# A nanobody against a Mucispirillum HPt domain

Our target was an HPt domain-containing protein from Mucispirillum, with this sequence: MKVDMETLAKSTGISNIEQLKGFVNDFFTICSKDLARIPQVIEKGDNEALIRHSHNIYGAAYRLRLEDIKQAAACLVRAANNMETEKYDKLYDELAEVFTTSSLDYKETA

Our binder was a nanobody, which began as: QVQLVESGGGLVQAEGSLRLSCLVSGDVFFIFKMGWYRQAPGKQREFVARIYFSGRTEYADSVRGRFTISKDNSKKTLYLQMGSLQPEDTAVYYCRLDLRRAYWGQGTQVTVSS

In silico complex, binder last:
Amino acid sequence: MKVDMETLAKSTGISNIEQLKGFVNDFFTICSKDLARIPQVIEKGDNEALIRHSHNIYGAAYRLRLEDIKQAAACLVRAANNMETEKYDKLYDELAEVFTTSSLDYKETA
Amino acid sequence: QVQLVESGGGLVQAEGSLRLSCLVSGDVFFIFKMGWYRQAPGKQREFVARIYFSGRTEYADSVRGRFTISKDNSKKTLYLQMGSLQPEDTAVYYCRLDLRRAYWGQGTQVTVSS
Repeated sequence: MKVDMETLAKSTGISNIEQLKGFVNDFFTICSKDLARIPQVIEKGDNEALIRHSHNIYGAAYRLRLEDIKQAAACLVRAANNMETEKYDKLYDELAEVFTTSSLDYKETA
Repeated sequence: QVQLVESGGGLVQAEGSLRLSCLVSGDVFFIFKMGWYRQAPGKQREFVARIYFSGRTEYADSVRGRFTISKDNSKKTLYLQMGSLQPEDTAVYYCRLDLRRAYWGQGTQVTVSS
């Protein structure tokens, strides 16, 4: 997924590009910690923590209009709310992939 | 930029063991969707093993039970533990990262003598 600062500025309503860059930087830094904890909480069967971490990523991606990350996180949140434990690993892998590729795309353009 | 560097290849007798390493350098948060491929002389490059960030693994039928793929995210290193090696395992082994596109290492030679 491409992270385009001009498009993000329009969609978020944040006209200060340096402030927007700060929010995007914070997103990848903070949410990478949530993402890194998910395998542990799946292993422990801590479904409440799974929902919390995945929803944190979902909400932050939603506010920044990071659509591909938002959609992948939403799939994991929905599976967790429905206790579809057999889907967790694959949905997590899909979220981790889109998160990582988006982070690399952002760093290459910033 | 992402670069992959394999090491650990060499000459080993049949039924022996080797451990290959692949160091990932570059600006990535995680090691995921990485694998090992191999190419014997005159043959096409073939899949050996893959590991995902979740820890899920996949193996080619020819190596299942003999090879173990693993990773160490803190060292940004992918491993392939190869046991019960046979002459048919002789090949150049490549690590691969599947991200936006495939990244390949330079390869490391494994030679299994009978």

Let's get our bearings, numbering each chain sequentially rather than by an antibody scheme. The starting binder lay mainly along the target's helical stretch from D89 to E108, where acidic side chains flank A96, T100, T101 and L104. CDR2 sat near target D93, CDR3 near target T101, and CDR1 reached across to target L35.

Every structure and binding outcome here was predicted by computer, and none was measured. Each mutant was built on the best design so far, which we'll call the reference, and compared with it.

## CDR1 and the base of CDR3

We began with V28I and F29S in CDR1. V28 had rested against target L104, and F29 against target S32, F99 and S103. Together these substitutions yielded a tighter predicted binder, which became the reference. I28 kept its partner, while S29 let go of the target. Binder F53 gained target D93 and E97, binder F32 lost E97, and binder R101 formed a salt bridge with target E108. Perhaps shedding a ring let the other loops settle, though neither substitution was tested alone.

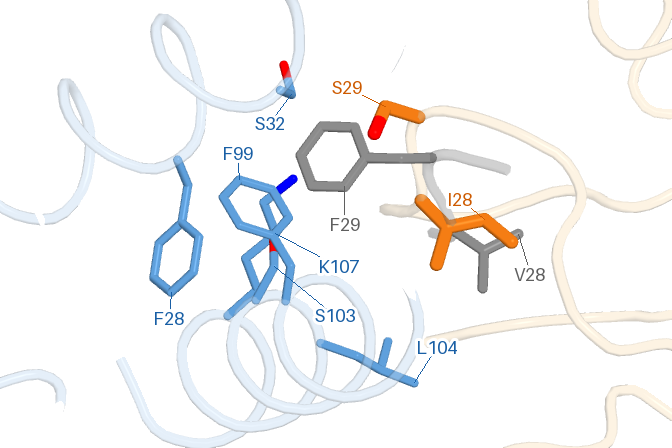
Here are F29S and V28I near target S32, F99 and L104, with old side chains gray, new ones orange and target residues blue. Only one of the repeated predictions is pictured each time, with dashes for its possible hydrogen bonds; the text counts only contacts that most of the models share.

Next came F32S in CDR1, with A102D and Y103F in CDR3. By then F32 and A102 had no lasting hold on the target, and Y103 only grazed target L104 and E108. The predicted interface was better than the reference's, so all three were carried forward. Binder S32 brushed target T100, D102 stayed clear, and F103 behaved like the tyrosine. Binder L99 picked up target E97, so the benefit may have been indirect.

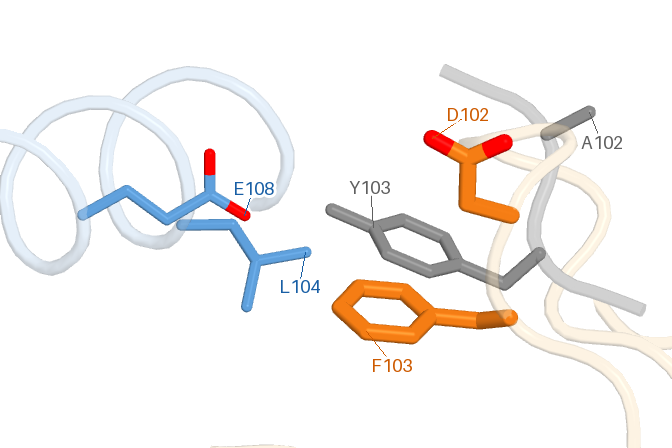
Y103F and A102D appear with target L104 and E108.

Then we had S32Y and D102A, replacing a serine that skimmed target T100 and an aspartate with no regular partner. Compared with the reference, this mutant produced looser predicted binding. Y32 did lean on target T100, but binder L99 lost target E97. A ring at 32 may crowd its neighbours, although losing the aspartate could also have mattered.

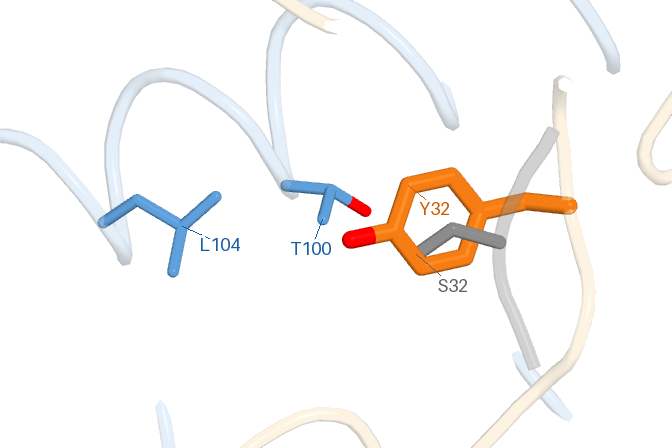
S32Y is shown beside target T100 and L104.

## CDR2 and the middle of the helix

Now to CDR2, with Y52E, F53K and R56G. Y52 had lain against target D93. F53 had covered target Y92, A96, E97 and T100, its backbone hydrogen-bonded to D93, while R56 touched target D89 and formed a salt bridge with D93. Following these substitutions, predicted binding was greatly reduced. The binder moved on the target, E52 and G56 lost touch, and binder K33 lost its salt bridge to target E97. K53 paired with target D93, but one new charge pair apparently could not replace two rings and an arginine.

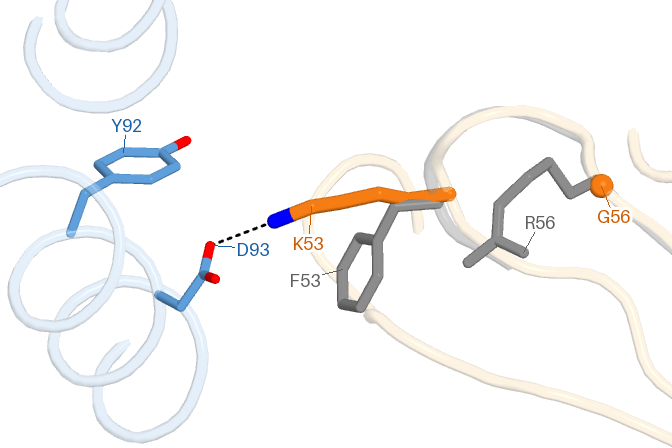
F53K and R56G are drawn with target Y92 and D93, the old binder laid onto the new pose.

The next mutant combined F30Q in CDR1 with L99A and R100V in CDR3. F30 had sat against target L35 and A36, L99 had spanned target E97, T100 and T101, and R100 had just reached T101. This combination sharply weakened predicted affinity. Q30 disengaged and A99 scarcely reached target T101, though V100 settled against it. Lost hydrophobic packing was a likely cause, with the blame hard to divide.

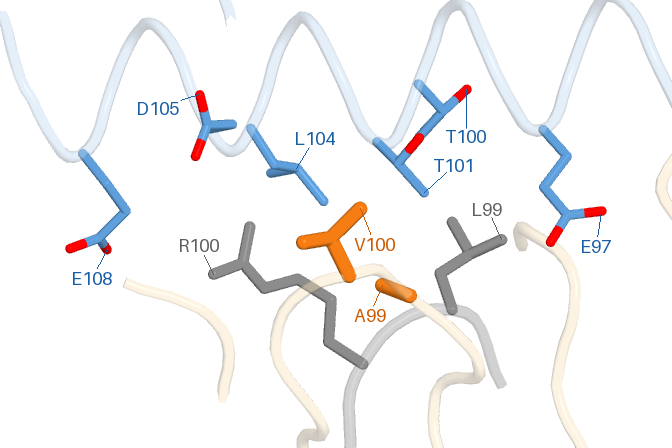
L99A and R100V appear with target E97, T100 and T101.

Consider K33R with L99T. K33, in CDR1, had made the salt bridge to target E97, and L99 had those same three partners. After these substitutions, the binder was expected to bind far more loosely. R33 preserved the bridge, whereas T99 made only glancing contact with target T101. That cast suspicion on the shorter, more polar residue at 99, without clearing the arginine.

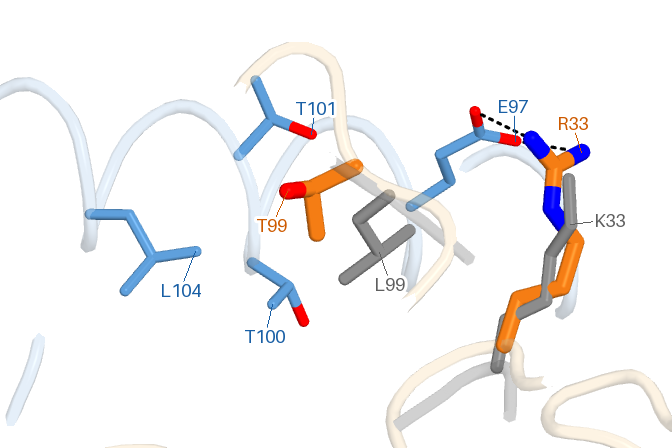
L99T and K33R are shown near target E97, T100 and T101.

Then came S29T and F53L. S29 had been brushing target S32, and F53 had covered the patch from target Y92 to T100. The pair yielded a predicted binder about equivalent to the reference, which we kept. T29 behaved like the serine. L53 retained only target Y92 and A96, while binder I28 and S32 moved against target T100. Leucine probably supplied enough hydrophobic surface in this setting.

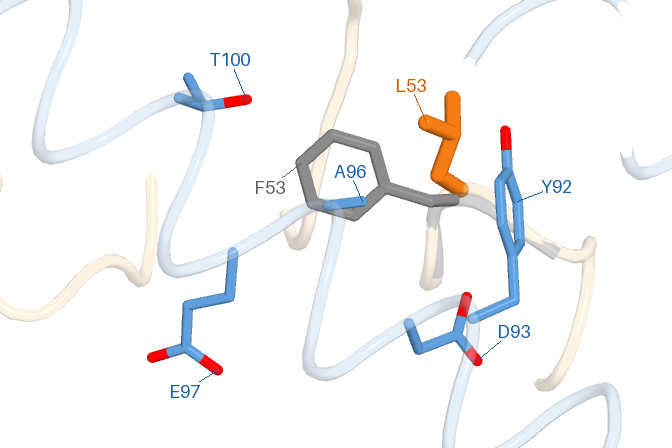
F53L is drawn against target Y92, D93, A96, E97 and T100.

## The rim of the interface

D27N changed a CDR1 aspartate that had held target K107 through packing, a backbone hydrogen bond and a salt bridge. The predicted interface improved on the reference's, and N27 was carried forward. The asparagine still lay against target K107 but lost both polar links, and binder F30 lost target A36. The contacts don't explain this gain. One possibility is that removing a negative charge suited a largely acidic site.

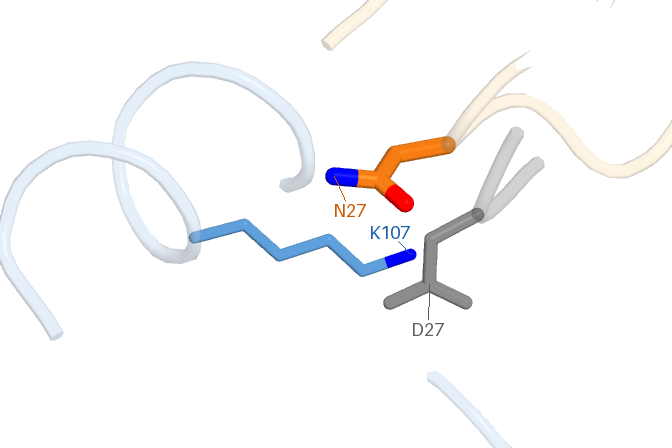
D27N appears beside target K107.

F30L replaced a ring that had rested on target L35. Set against the reference, it produced equivalent predicted binding and was not adopted. L30 touched both target L35 and A36, suggesting that either hydrophobic side chain could serve here.

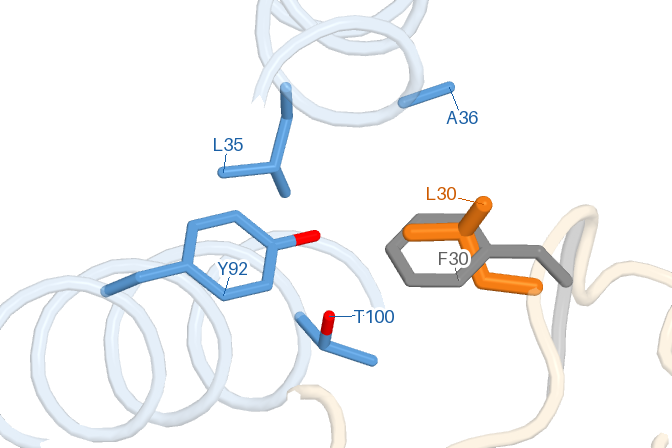
F30L is shown with target L35 and A36.

L97E altered a CDR3 leucine at the fringe of target L104. Following this substitution, predicted binding was essentially unaltered, and the reference stood. Binder E97 had no consistent partner, and binder F30 slipped off target L35. Both lost contacts seemed to matter little.

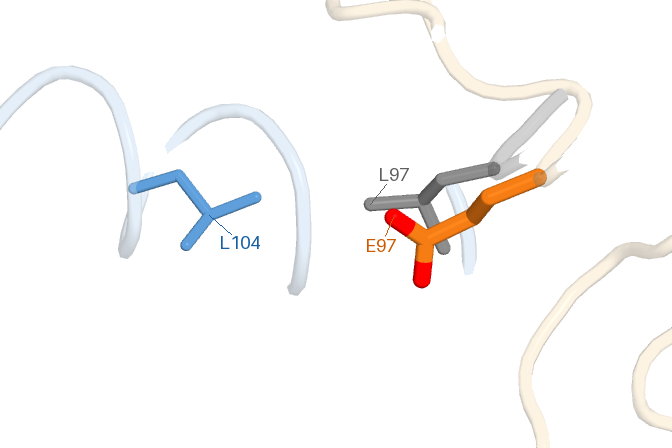
L97E is drawn near target L104.

## Around target D93 and T101

Y52R replaced the tyrosine lying against target D93. It greatly weakened predicted affinity. You might expect arginine to pair with that aspartate, but R52 lay against it without forming a salt bridge. The position probably needed a ring's shape more than a complementary charge, especially with binder R56 already serving D93.

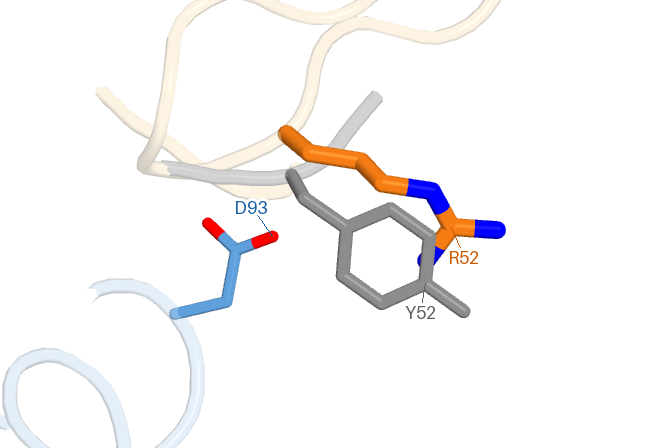
Y52R appears next to target D93.

Next was L99A alone, where the leucine had contacted target E97 and T101. After this substitution, the binder was predicted to bind much more loosely. A99 kept T101 but could not reach E97. This isolated the leucine's value, most likely as bulk filling the space against the helix, and its loss may explain much of what happened in both earlier mutants at 99.

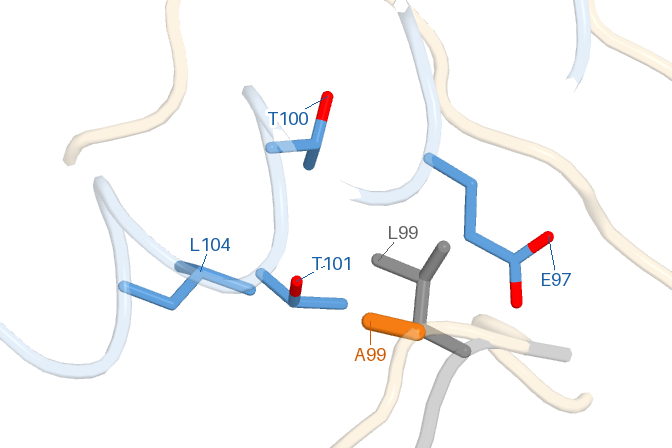
L99A is shown with target E97, T100, T101 and L104.

Back in CDR2, we had F53H and S54D. F53 had covered its usual patch around target A96, while S54 had touched target D89 and hydrogen-bonded to target D93 through backbone and side chain. The pair yielded a far looser predicted binder. No reliable placement emerged, so we cannot read new contacts. An aspartate beside two target aspartates would plausibly be repelled, and histidine may have suited the patch less well.

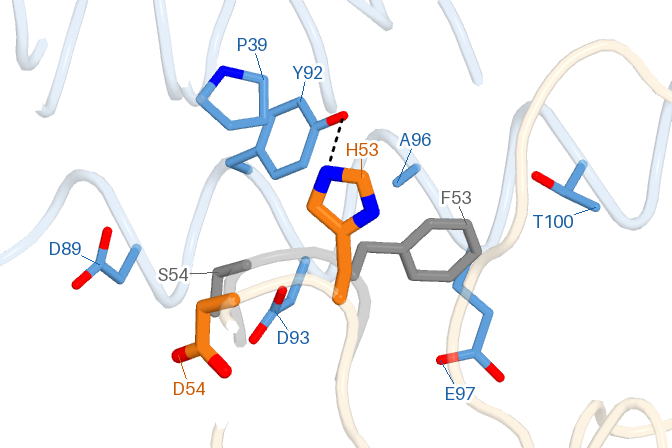
F53H and S54D are drawn with target D89, Y92, D93 and A96.

Then came I31P and Y52F. I31, in CDR1, had no persistent target partner, and Y52 had lain against target D93. The predicted interface was better than the reference's, and both substitutions were kept. P31 stayed off the target, F52 retained D93, and binder R101 gained target L104, while binder F30 lost target L35. The tyrosine hydroxyl appeared dispensable, and proline may have stiffened the loop, but we cannot assign the credit.

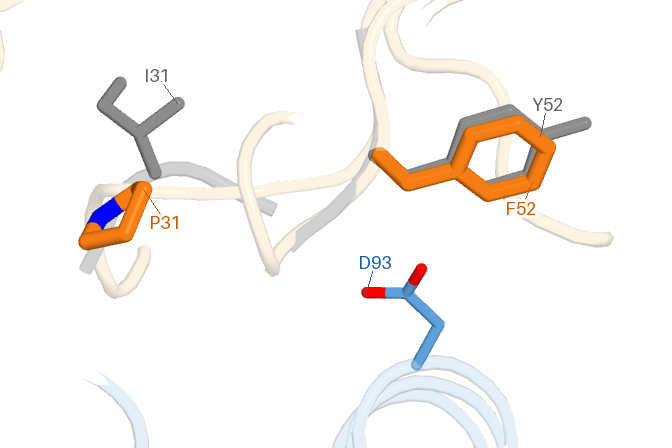
Y52F and I31P appear with target D93.

Take F52L, S54K and R56K. All three old residues had engaged target D93, with S54 also touching target D89, and R56 touching D89 and K90. Compared with the reference, this mutant produced much looser predicted binding. Its position on the target was uncertain. Extra positive charge evidently did not suffice, perhaps because the ring, the small hydroxyl and arginine's broad head each fitted D93 in a particular way.

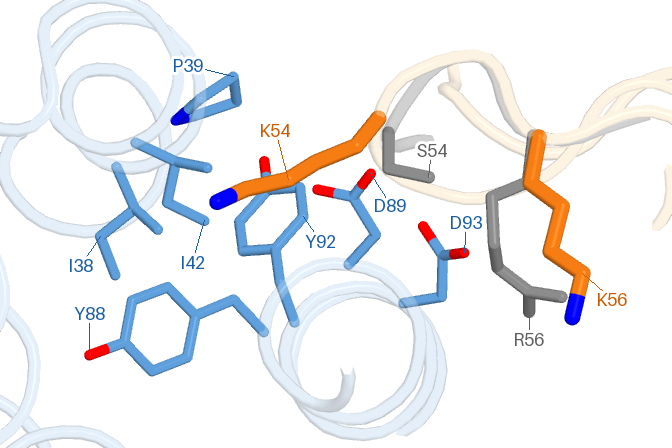
S54K and R56K are shown near target D89, Y92 and D93, with the mutant laid onto the earlier design's pose.

Another mutant carried F52V, F53L and R56Y. F52 and R56 had converged on target D93, and F53 had covered target Y92, A96 and E97. Following these substitutions, predicted binding was severely reduced, and the binder could not be placed with confidence. Since L53 had been tolerated earlier, losing the ring at 52 or the charge at 56 seemed the likelier cause.

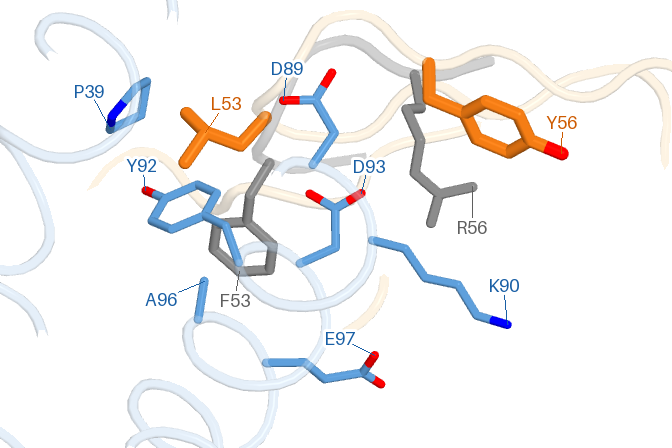
F53L and R56Y are drawn near target D89, Y92, D93 and A96, with the mutant laid onto the earlier design's pose.

S54D with R100L changed the serine hydrogen-bonded to target D93 and the CDR3 arginine resting on target T101. This pair greatly weakened predicted affinity, leaving no trustworthy arrangement to inspect. Both mutants containing D54 behaved this way, consistent with charge repulsion, although R100L also removed a positive charge near acidic target residues.

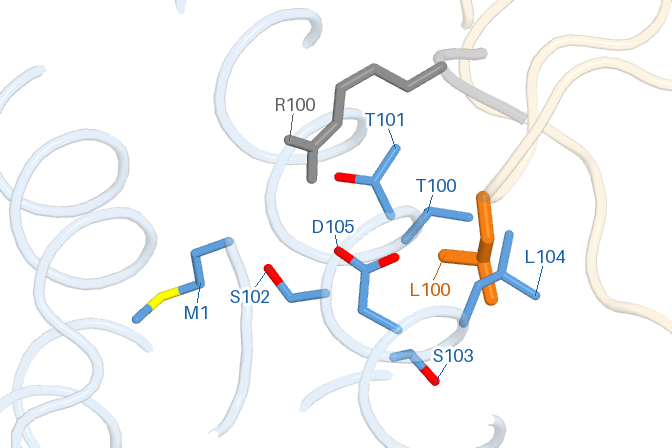
R100L appears with target T101, L104 and D105, with the mutant laid onto the earlier design's pose.

## What this surface asks of a binder

The best design carried D27N, V28I, F29S, I31P, F32S, Y52F, A102D and Y103F. It was predicted to bind far better than the starting nanobody, with a confidently modelled interface.

Its sequence was: QVQLVESGGGLVQAEGSLRLSCLVSGNISFPSKMGWYRQAPGKQREFVARIFFSGRTEYADSVRGRFTISKDNSKKTLYLQMGSLQPEDTAVYYCRLDLRRDFWGQGTQVTVSS

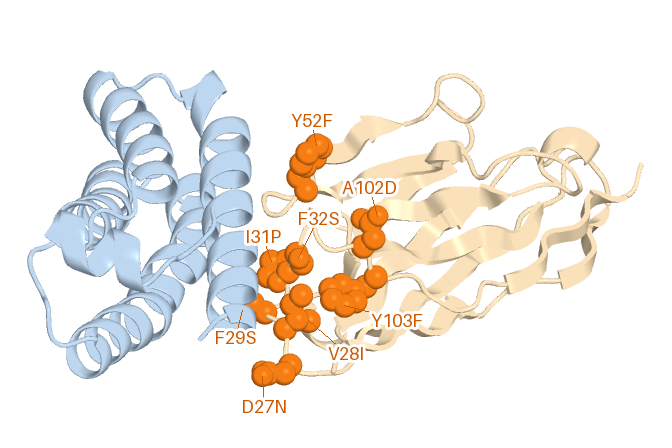
The whole final complex is shown with the target pale blue, the binder pale orange and side chains that differ from the start as orange spheres.

So what should you take home? The predictions favored a CDR2 fitted around target D93: an aromatic ring at binder position 52, a small hydrogen-bonding serine at 54 and an arginine at 56, though the last two were never changed alone. Position 53 suited a hydrophobic side chain over target Y92 and A96. Farther along, binder L99 supplied bulk near target T101, with R100 alongside, while binder K33 paired with target E97 and binder R101 with target D105 and E108.

At the rim, the predictions favored asparagine over aspartate at 27, and designs with small residues in place of rings at 29 and 32. They argued against shrinking 99, putting charge at 52, bringing an acid to 54, or assuming that any added positive charge would suit this acidic helix.